# Editing a nanobody against a bacterial Rrf2 family transcriptional regulator

Target, an Rrf2 family transcriptional regulator: MKKSYIWPKLTRETAKMLSQTAMYAIKAMGFIANYGDGKPVLSRTISAEMNIPQNFLSKIMNRLVQAGYLKSIRGTNGGFMLEHDPNQVSMREIAGLFMNLDELKRCFLGLTRCDGSCSLHKEWAPIMERFEKLLENTSIKKVKINRSTSVKNLEV

Starting nanobody, numbered sequentially along the chain: QVQLVESGGGSAQPGGSLRLSCAVSGSIFRLNFLGWFRQAPGKQRELVARIYSSSGSPNYADSVKGRFTISRDNGWNTVYLQSNSLKPEDSAVYYCNVLAQASDEPFPRRYWGQGTQVTVSS

This is the structural model for those sequences.
Amino acid sequence: MKKSYIWPKLTRETAKMLSQTAMYAIKAMGFIANYGDGKPVLSRTISAEMNIPQNFLSKIMNRLVQAGYLKSIRGTNGGFMLEHDPNQVSMREIAGLFMNLDELKRCFLGLTRCDGSCSLHKEWAPIMERFEKLLENTSIKKVKINRSTSVKNLEV
Amino acid sequence: QVQLVESGGGSAQPGGSLRLSCAVSGSIFRLNFLGWFRQAPGKQRELVARIYSSSGSPNYADSVKGRFTISRDNGWNTVYLQSNSLKPEDSAVYYCNVLAQASDEPFPRRYWGQGTQVTVSS
């Protein structure tokens, strides 16, 4: 019997509104926040545990360092560490590094010239506002996704 | 390039007030948030308050709720922190912080001011 997690539906619905790059960035930050134990975390560990392609992850980690969310530690026990308390880092600020969240409010049908006056936009805008509030009010500390090694250790 | 200049720091008695200001200059393509962080000696830099540009709603650390008020001007060129009912544990260097994409940069990053000292007598 397949294992059902408490948040597959929430994660899936939120992920559909986020770019793949933003989703991977949030997963990486959540992993470091919940499994790093205050120590540097190797990029290859994050790649293996969160199922993120290594070359894709390398670009994401560099962007997170440049944006001021991670620091890179050199040496034998090196890796990446959080720059700040993860309870004070929202999903909103991480997602915003990799996508323009304001574009989601412009037009539900993707029209580039929509000024927001149509009746469909009036229904869409409140939904997007609630989504943005969720992102603003959810810290990366709360993004705790099961590790791939933990899943592998379960009986099929 | 984005630059941040804090002012309004200084000394206060317990129960007193200070108003911090941060002037934001430079060409910004996309603003994410404006905020205030603080760092006491030997401690990590911690969030005090911030405002996301998209919602306009403030967010506060639990330690300052009800005592501190963050605000900004209409043009998002200045962010303020009205710090009331000050306590000795509020003593720290206060940093203005912005997450933004400058017009000459390919992606957003955090910008920090140099900080302003707030000292509350014990």

All structures and binding effects described here were computed, and none was measured.

## Glycine in place of Ser54, arginine in place of Ser57, alanine in place of Pro58 and Pro108

In the binder's CDR2, Ser54 hydrogen-bonded to target Glu136, Ser57 grazed target Lys133, and Pro58 had no lasting contact. Pro108, in CDR3, rested on target Leu97.

Predicted binding was improved, and this variant became the parent, the design on which further edits were made. Arg57 formed salt bridges with target Glu129, Glu132 and Glu136, though it lay near the like-charged Lys133. The Gly54 backbone bonded to target Lys105, Ala58 made no steady contact, and Ala108 only brushed the target. Placing a positive charge in the acidic cluster plausibly helped, but no edit was isolated.

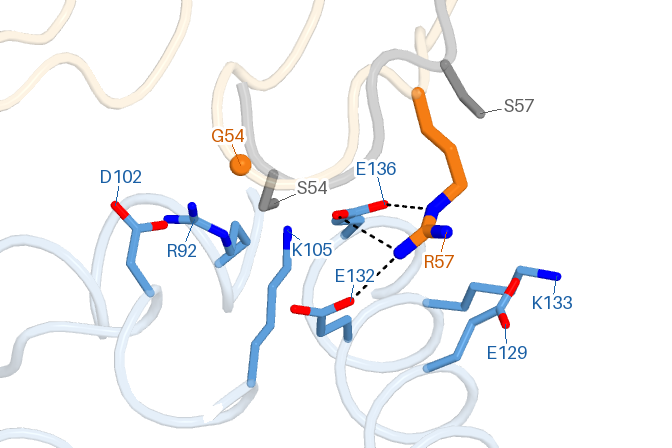
Glycine in place of Ser54 and arginine in place of Ser57 near target Lys105, Glu129, Glu132 and Glu136, with old side chains gray, new ones orange and target residues blue. Throughout, dashed lines are the polar contacts of just the one model drawn; the description keeps to bonds found in a majority of the models.

## Lysine in place of Arg50, methionine in place of Leu99, valine in place of Ala108

Arg50, in CDR2, bonded to the backbone of target Gln88 and paired with Glu93. In CDR3, Leu99 lay against target Tyr69, Glu93 and Leu97, while Ala108 skimmed Ala67 and Leu97.

The variant was far less likely to bind, by the model, and had no reliable placement. Lysine keeps the charge but may not bridge two partners as arginine can; the other edits could also have been responsible.

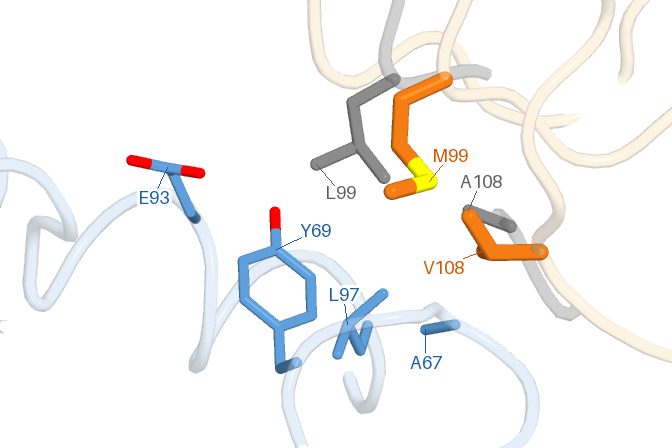
Methionine in place of Leu99 and valine in place of Ala108, with target Ala67, Tyr69, Glu93 and Leu97.

## Aspartate in place of Gly54, asparagine in place of Ser55, tyrosine in place of Arg110

In CDR2, the Gly54 backbone bonded to target Lys105, and Ser55 to Glu136. Arg110, in CDR3, met target Tyr69, hydrogen-bonded to His84 and the Ala67 backbone, and paired with Glu93.

These edits were predicted to weaken binding greatly, leaving the binding mode uncertain. Aspartate may have been repelled by the target's nearby acids, or the tyrosine ring may have fitted poorly.

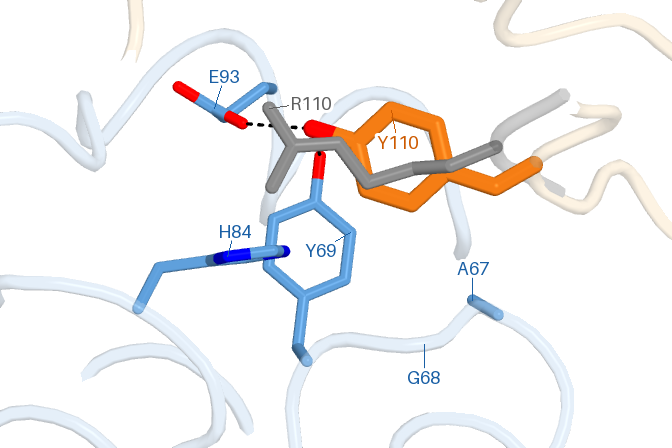
Tyrosine in place of Arg110, with target Ala67, Tyr69, His84 and Glu93.

## Serine in place of Phe29 and Arg57, aspartate in place of Asn32, alanine in place of Arg110

In CDR1, Phe29 had no steady contact and Asn32 bonded to target Arg92. Arg57 held the acidic cluster, and Arg110 reached target Ala67, Tyr69, His84 and Glu93.

Predicted binding was sharply reduced. Asp32 gained a salt bridge to target Arg92, but Ser57 scarcely reached Glu136, Ala110 kept only Ala67, and Ser29 remained unengaged. The binder shifted, and its Asn59 lost a bond to target Asn137. The new charge pair apparently could not offset the losses.

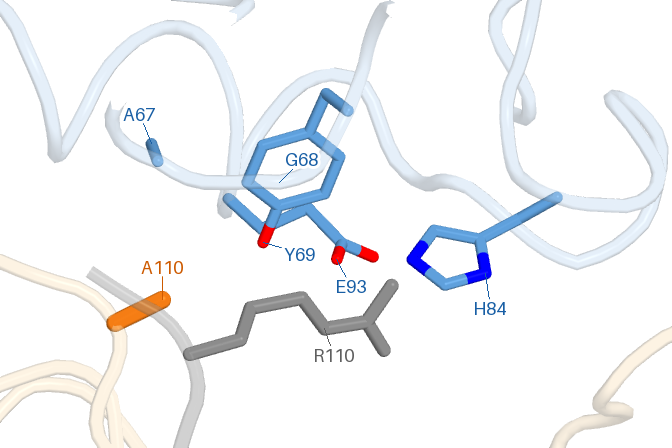
Alanine in place of Arg110, with target Ala67, Tyr69, His84 and Glu93.

## Tyrosine in place of Arg57, threonine in place of Leu99, glycine in place of Arg110

Arg57 paired with the target's glutamates, while Leu99 and Arg110 both touched target Tyr69 and Glu93.

The variant was far inferior by the score, and no dependable complex emerged. Removing the charge at 57 while shortening both CDR3 side chains may have loosened separate parts of the interface at once.

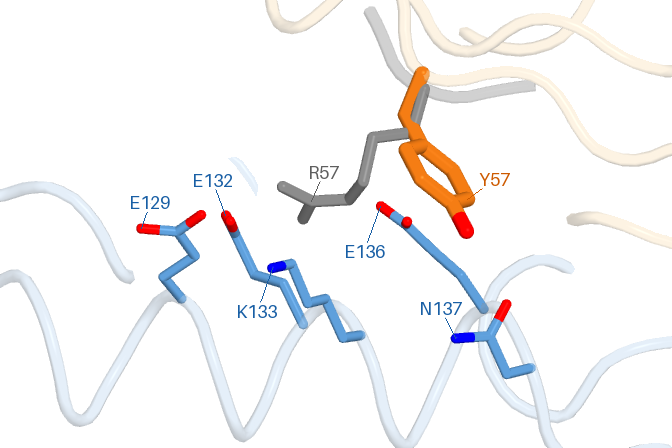
Tyrosine in place of Arg57, overlaid on the parent's pose beside target Glu129, Glu132, Lys133 and Glu136.

## Alanine in place of Ser55, threonine in place of Arg109, valine in place of Arg110

Ser55 bonded to target Glu136. In CDR3, Arg109 leaned on target Ala67, and Arg110 contacted Ala67, Tyr69, His84 and Glu93.

This combination was predicted to strengthen binding and became the parent. Val110 packed against target Ala67 and Tyr69, while Ala55 and Thr109 made only glancing contacts. The binder's Ser53 gained bonds to target Arg92 and Asp102, and Ala108 settled on Leu97, although Asn32 and Gly54 each gave up a bond. Arg110's polar contacts were therefore dispensable here, perhaps because compact side chains let the loops seat better.

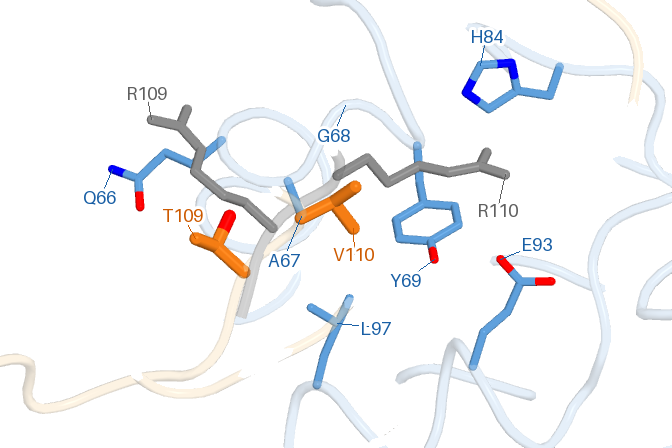
Valine in place of Arg110 and threonine in place of Arg109, with target Gln66, Ala67, Tyr69, His84 and Leu97.

## Serine in place of Asn32 and Thr109, isoleucine in place of Ser53, histidine in place of Leu99

Asn32 bonded to the backbone of target Arg92, and Ser53, in CDR2, to Arg92 and Asp102. Leu99 lay on target Glu93 and Leu97, while Thr109 grazed Gln66, Ala67 and Leu97.

The edits were predicted to impair binding severely, and the model could not place the variant with confidence. Isoleucine lacks serine's hydrogen-bonding hydroxyl, one possible cause among the four changes.

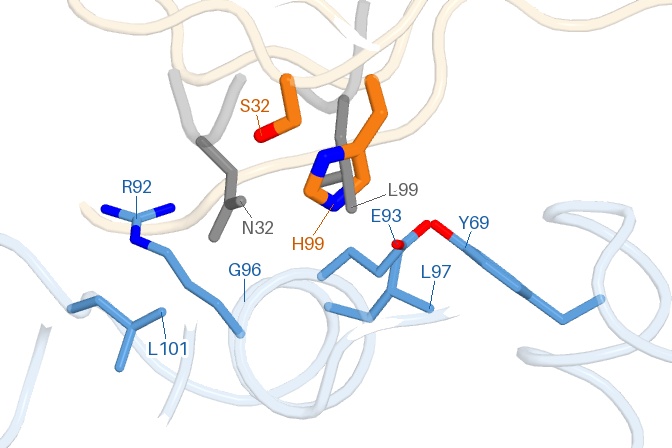
Histidine in place of Leu99 and serine in place of Asn32, with target Tyr69, Arg92, Glu93 and Leu97.

## Leucine in place of Arg50

Arg50 linked CDR2 to target Glu93 and the Gln88 backbone.

With this edit alone, predicted binding was greatly reduced and no convincing pose remained. Leucine offers neither a charge nor a side-chain hydrogen bond donor, which suggested that arginine's polar contacts anchored the interface.

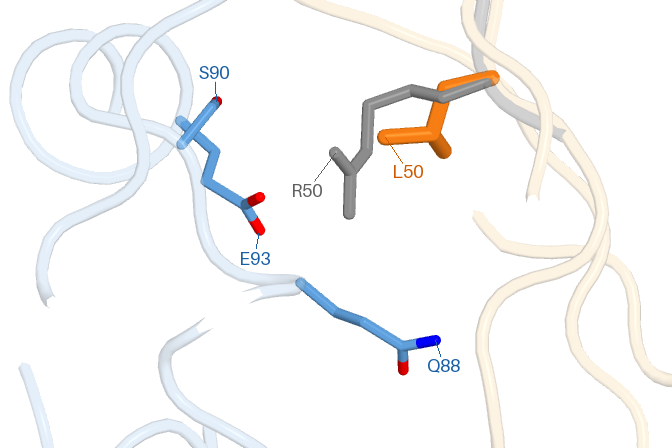
Leucine in place of Arg50, overlaid on the parent's pose beside target Gln88, Ser90 and Glu93.

## Serine in place of Gly54 and Arg57, arginine in place of Val110

Gly54 brushed target Asp102 and Lys105, Arg57 paired with the acidic cluster, and Val110 rested on Ala67 and Tyr69.

By the model, the variant was much less likely to bind. Ser54 bonded to target Arg92 and Glu136, Ser57 to Glu136, and Arg110 to His84. However, the Arg57 salt bridges and Ser53's bonds were gone. Neutral hydrogen bonds may have been a poor exchange for those charge pairs.

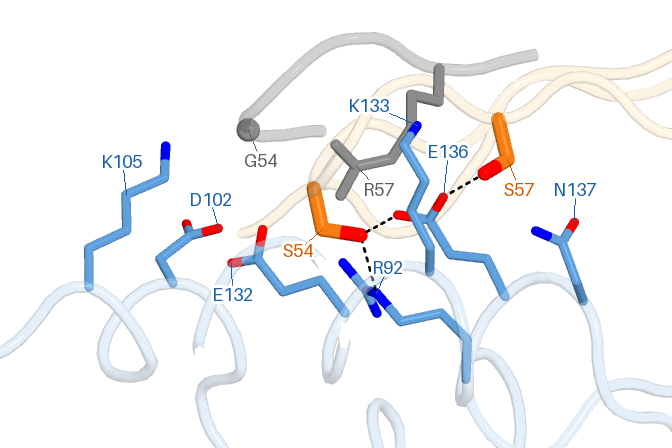
Serine in place of both Arg57 and Gly54, with target Arg92, Glu132, Lys133 and Glu136.

## Proline in place of Ala108

Ala108 packed against target Leu97, and the edit restored the starting CDR3 residue.

It was predicted to weaken binding markedly. Pro108 still touched target Leu97, and the binder's Leu99 added a contact with Gly96, so the contacts did not explain the loss. Proline may have constrained the loop unfavorably.

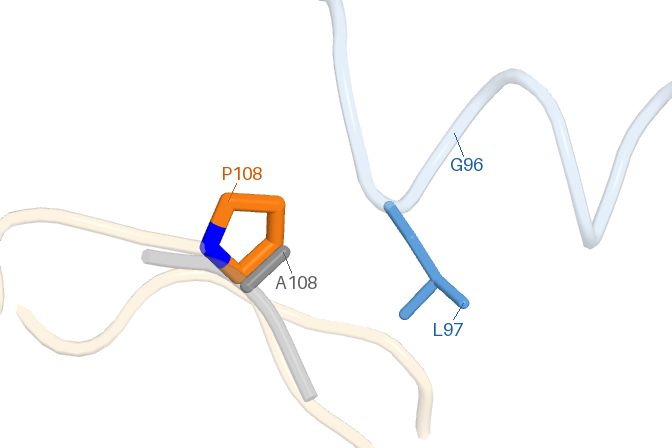
Proline in place of Ala108, with target Gly96 and Leu97.

## Phenylalanine in place of Leu99

Leu99 sat against target Glu93 and Leu97.

The score put this variant far below the parent, and its position on the target was unresolved. A rigid aromatic ring was probably too bulky for the space.

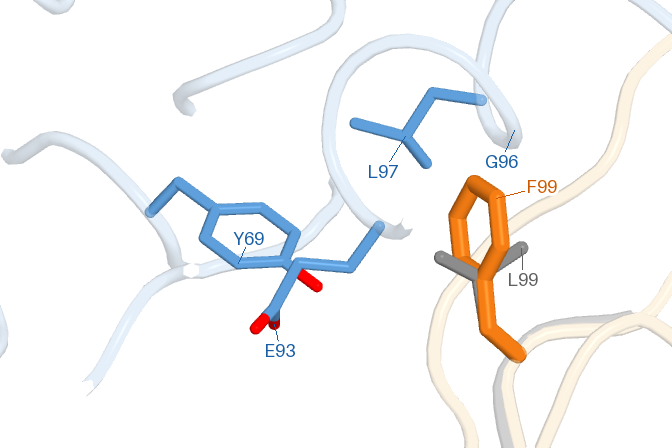
Phenylalanine in place of Leu99, overlaid on the parent's pose beside target Tyr69, Glu93, Gly96 and Leu97.

## Glutamine in place of Leu99

The parent's Leu99 touched target Glu93 and Leu97 without any side-chain hydrogen bond.

The edit was predicted to improve binding and was carried forward. Gln99 kept the packing on target Leu97 and bonded to Tyr69 and the Glu93 backbone; the binder's Asn32 also regained a bond to Arg92. A slender side chain with an amide tip seemed to suit this partly polar site.

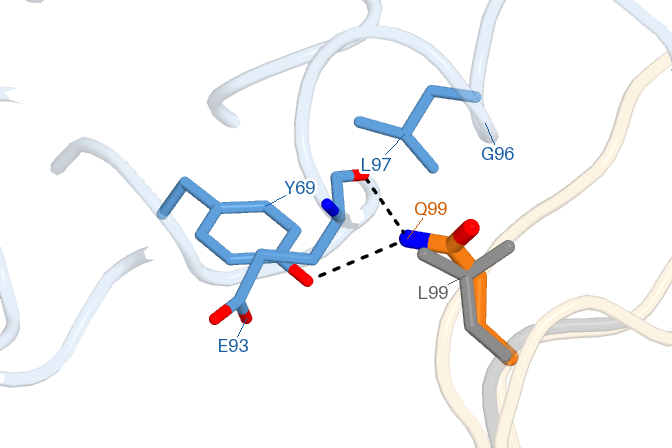
Glutamine in place of Leu99, with target Tyr69, Glu93, Gly96 and Leu97.

## Methionine in place of Leu34

Leu34, in CDR1, had no lasting contact with the target.

Predicted binding was essentially unchanged, and the parent was kept. Met34 also stayed off the interface, which probably explained the tolerance, although the binder's Arg57 came near the like-charged target Arg92.

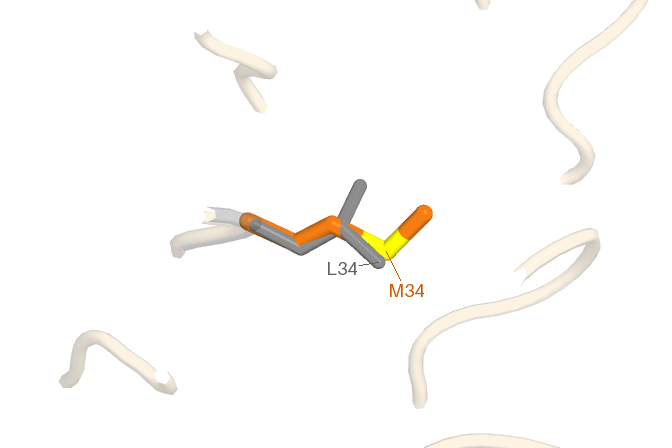
Methionine in place of Leu34, with no target residue close enough to draw.

## Leucine in place of Phe33, glutamine in place of Tyr52, glutamate in place of Thr109

Phe33, in CDR1, lay on target Glu93. Tyr52, in CDR2, bonded to target Ser90 and packed against Arg92 and Glu136. Thr109 only skimmed the surface.

The variant was far less likely to bind, by the model, which found no trustworthy arrangement. Losing both aromatic rings probably removed central packing, though the added charge could have contributed.

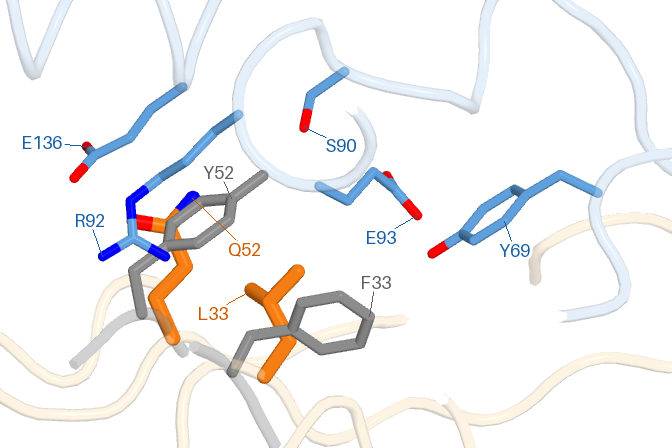
Glutamine in place of Tyr52 and leucine in place of Phe33, with target Ser90, Arg92, Glu93 and Glu136.

## Serine in place of Gly54

Gly54 lay lightly against target Asp102 and Lys105.

The variant was about level with the parent by the score and was not adopted. Ser54 bonded to target Arg92 and Glu132 and, through its backbone, to Lys105. These bonds may merely have replaced ones to water. The result also suggested that Ser54 had not driven the earlier loss alongside Ser57 and Arg110.

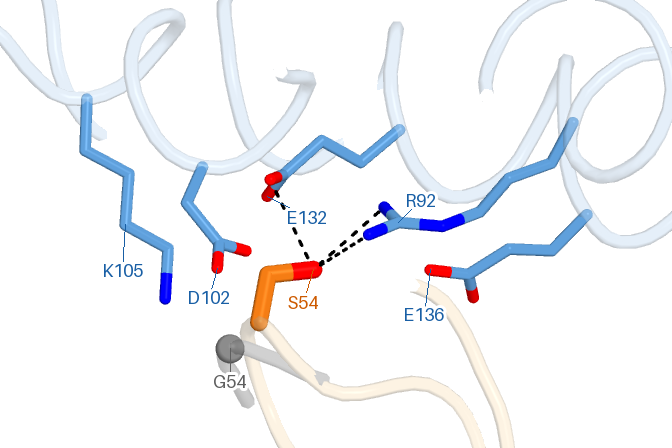
Serine in place of Gly54, with target Arg92, Asp102, Lys105 and Glu132.

## Leucine in place of Ala100, arginine in place of Thr109 and Val110

In CDR3, Ala100 had no steady contact, Thr109 grazed target Gln66, Ala67 and Leu97, and Val110 rested on Tyr69.

Predicted binding was reduced. Arg110 packed against target Ala67, Tyr69 and His84 and bonded to His84, while Leu100 and Arg109 hardly reached the surface. The contacts gave no clear cause, though ordering long, flexible side chains may have cost more than it returned.

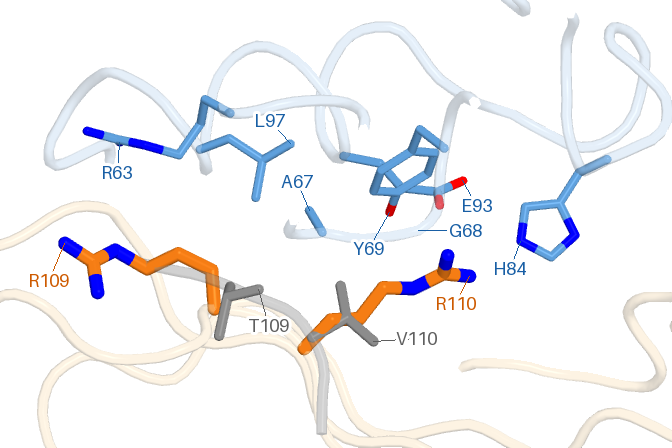
Arginine in place of both Val110 and Thr109, with target Ala67, Tyr69, His84 and Leu97.

## The resulting design

The best design was the variant that introduced Gln99. It also carried Gly54, Ala55, Arg57, Ala58, Ala108, Thr109 and Val110, and was far superior to the start by the score, with a confidently modelled interface.

Final nanobody: QVQLVESGGGSAQPGGSLRLSCAVSGSIFRLNFLGWFRQAPGKQRELVARIYSGAGRANYADSVKGRFTISRDNGWNTVYLQSNSLKPEDSAVYYCNVQAQASDEPFATVYWGQGTQVTVSS

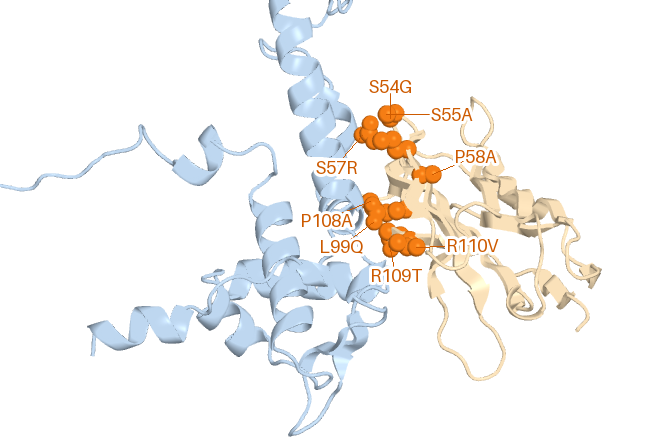
The whole final complex, with the target pale blue, the binder pale orange and side chains that differ from the start as orange spheres.

## What this target wants from a binder

The predictions favored arginine at binder position 50, bridging target Glu93 and the Gln88 backbone, and glutamine at 99, bonding to Tyr69 and the Glu93 backbone while packing on Leu97. They also favored alanine over proline at 108. Single edits supported each of these choices.

Evidence from combined edits pointed to arginine at 57 for target Glu129, Glu132 and Glu136, and to compact threonine and valine at 109 and 110. It also favored keeping aromatic Phe33 and Tyr52 against target Glu93 and Arg92, and polar Asn32 and Ser53 for bonding to Arg92. Binder position 34 tolerated methionine, and 54 accepted glycine or serine.

The clearest things to avoid, by the predictions, were leucine at 50, phenylalanine at 99 and proline at 108, and probably also loss of the charge at 57. Extra hydrogen bonds alone did not reliably improve predicted binding.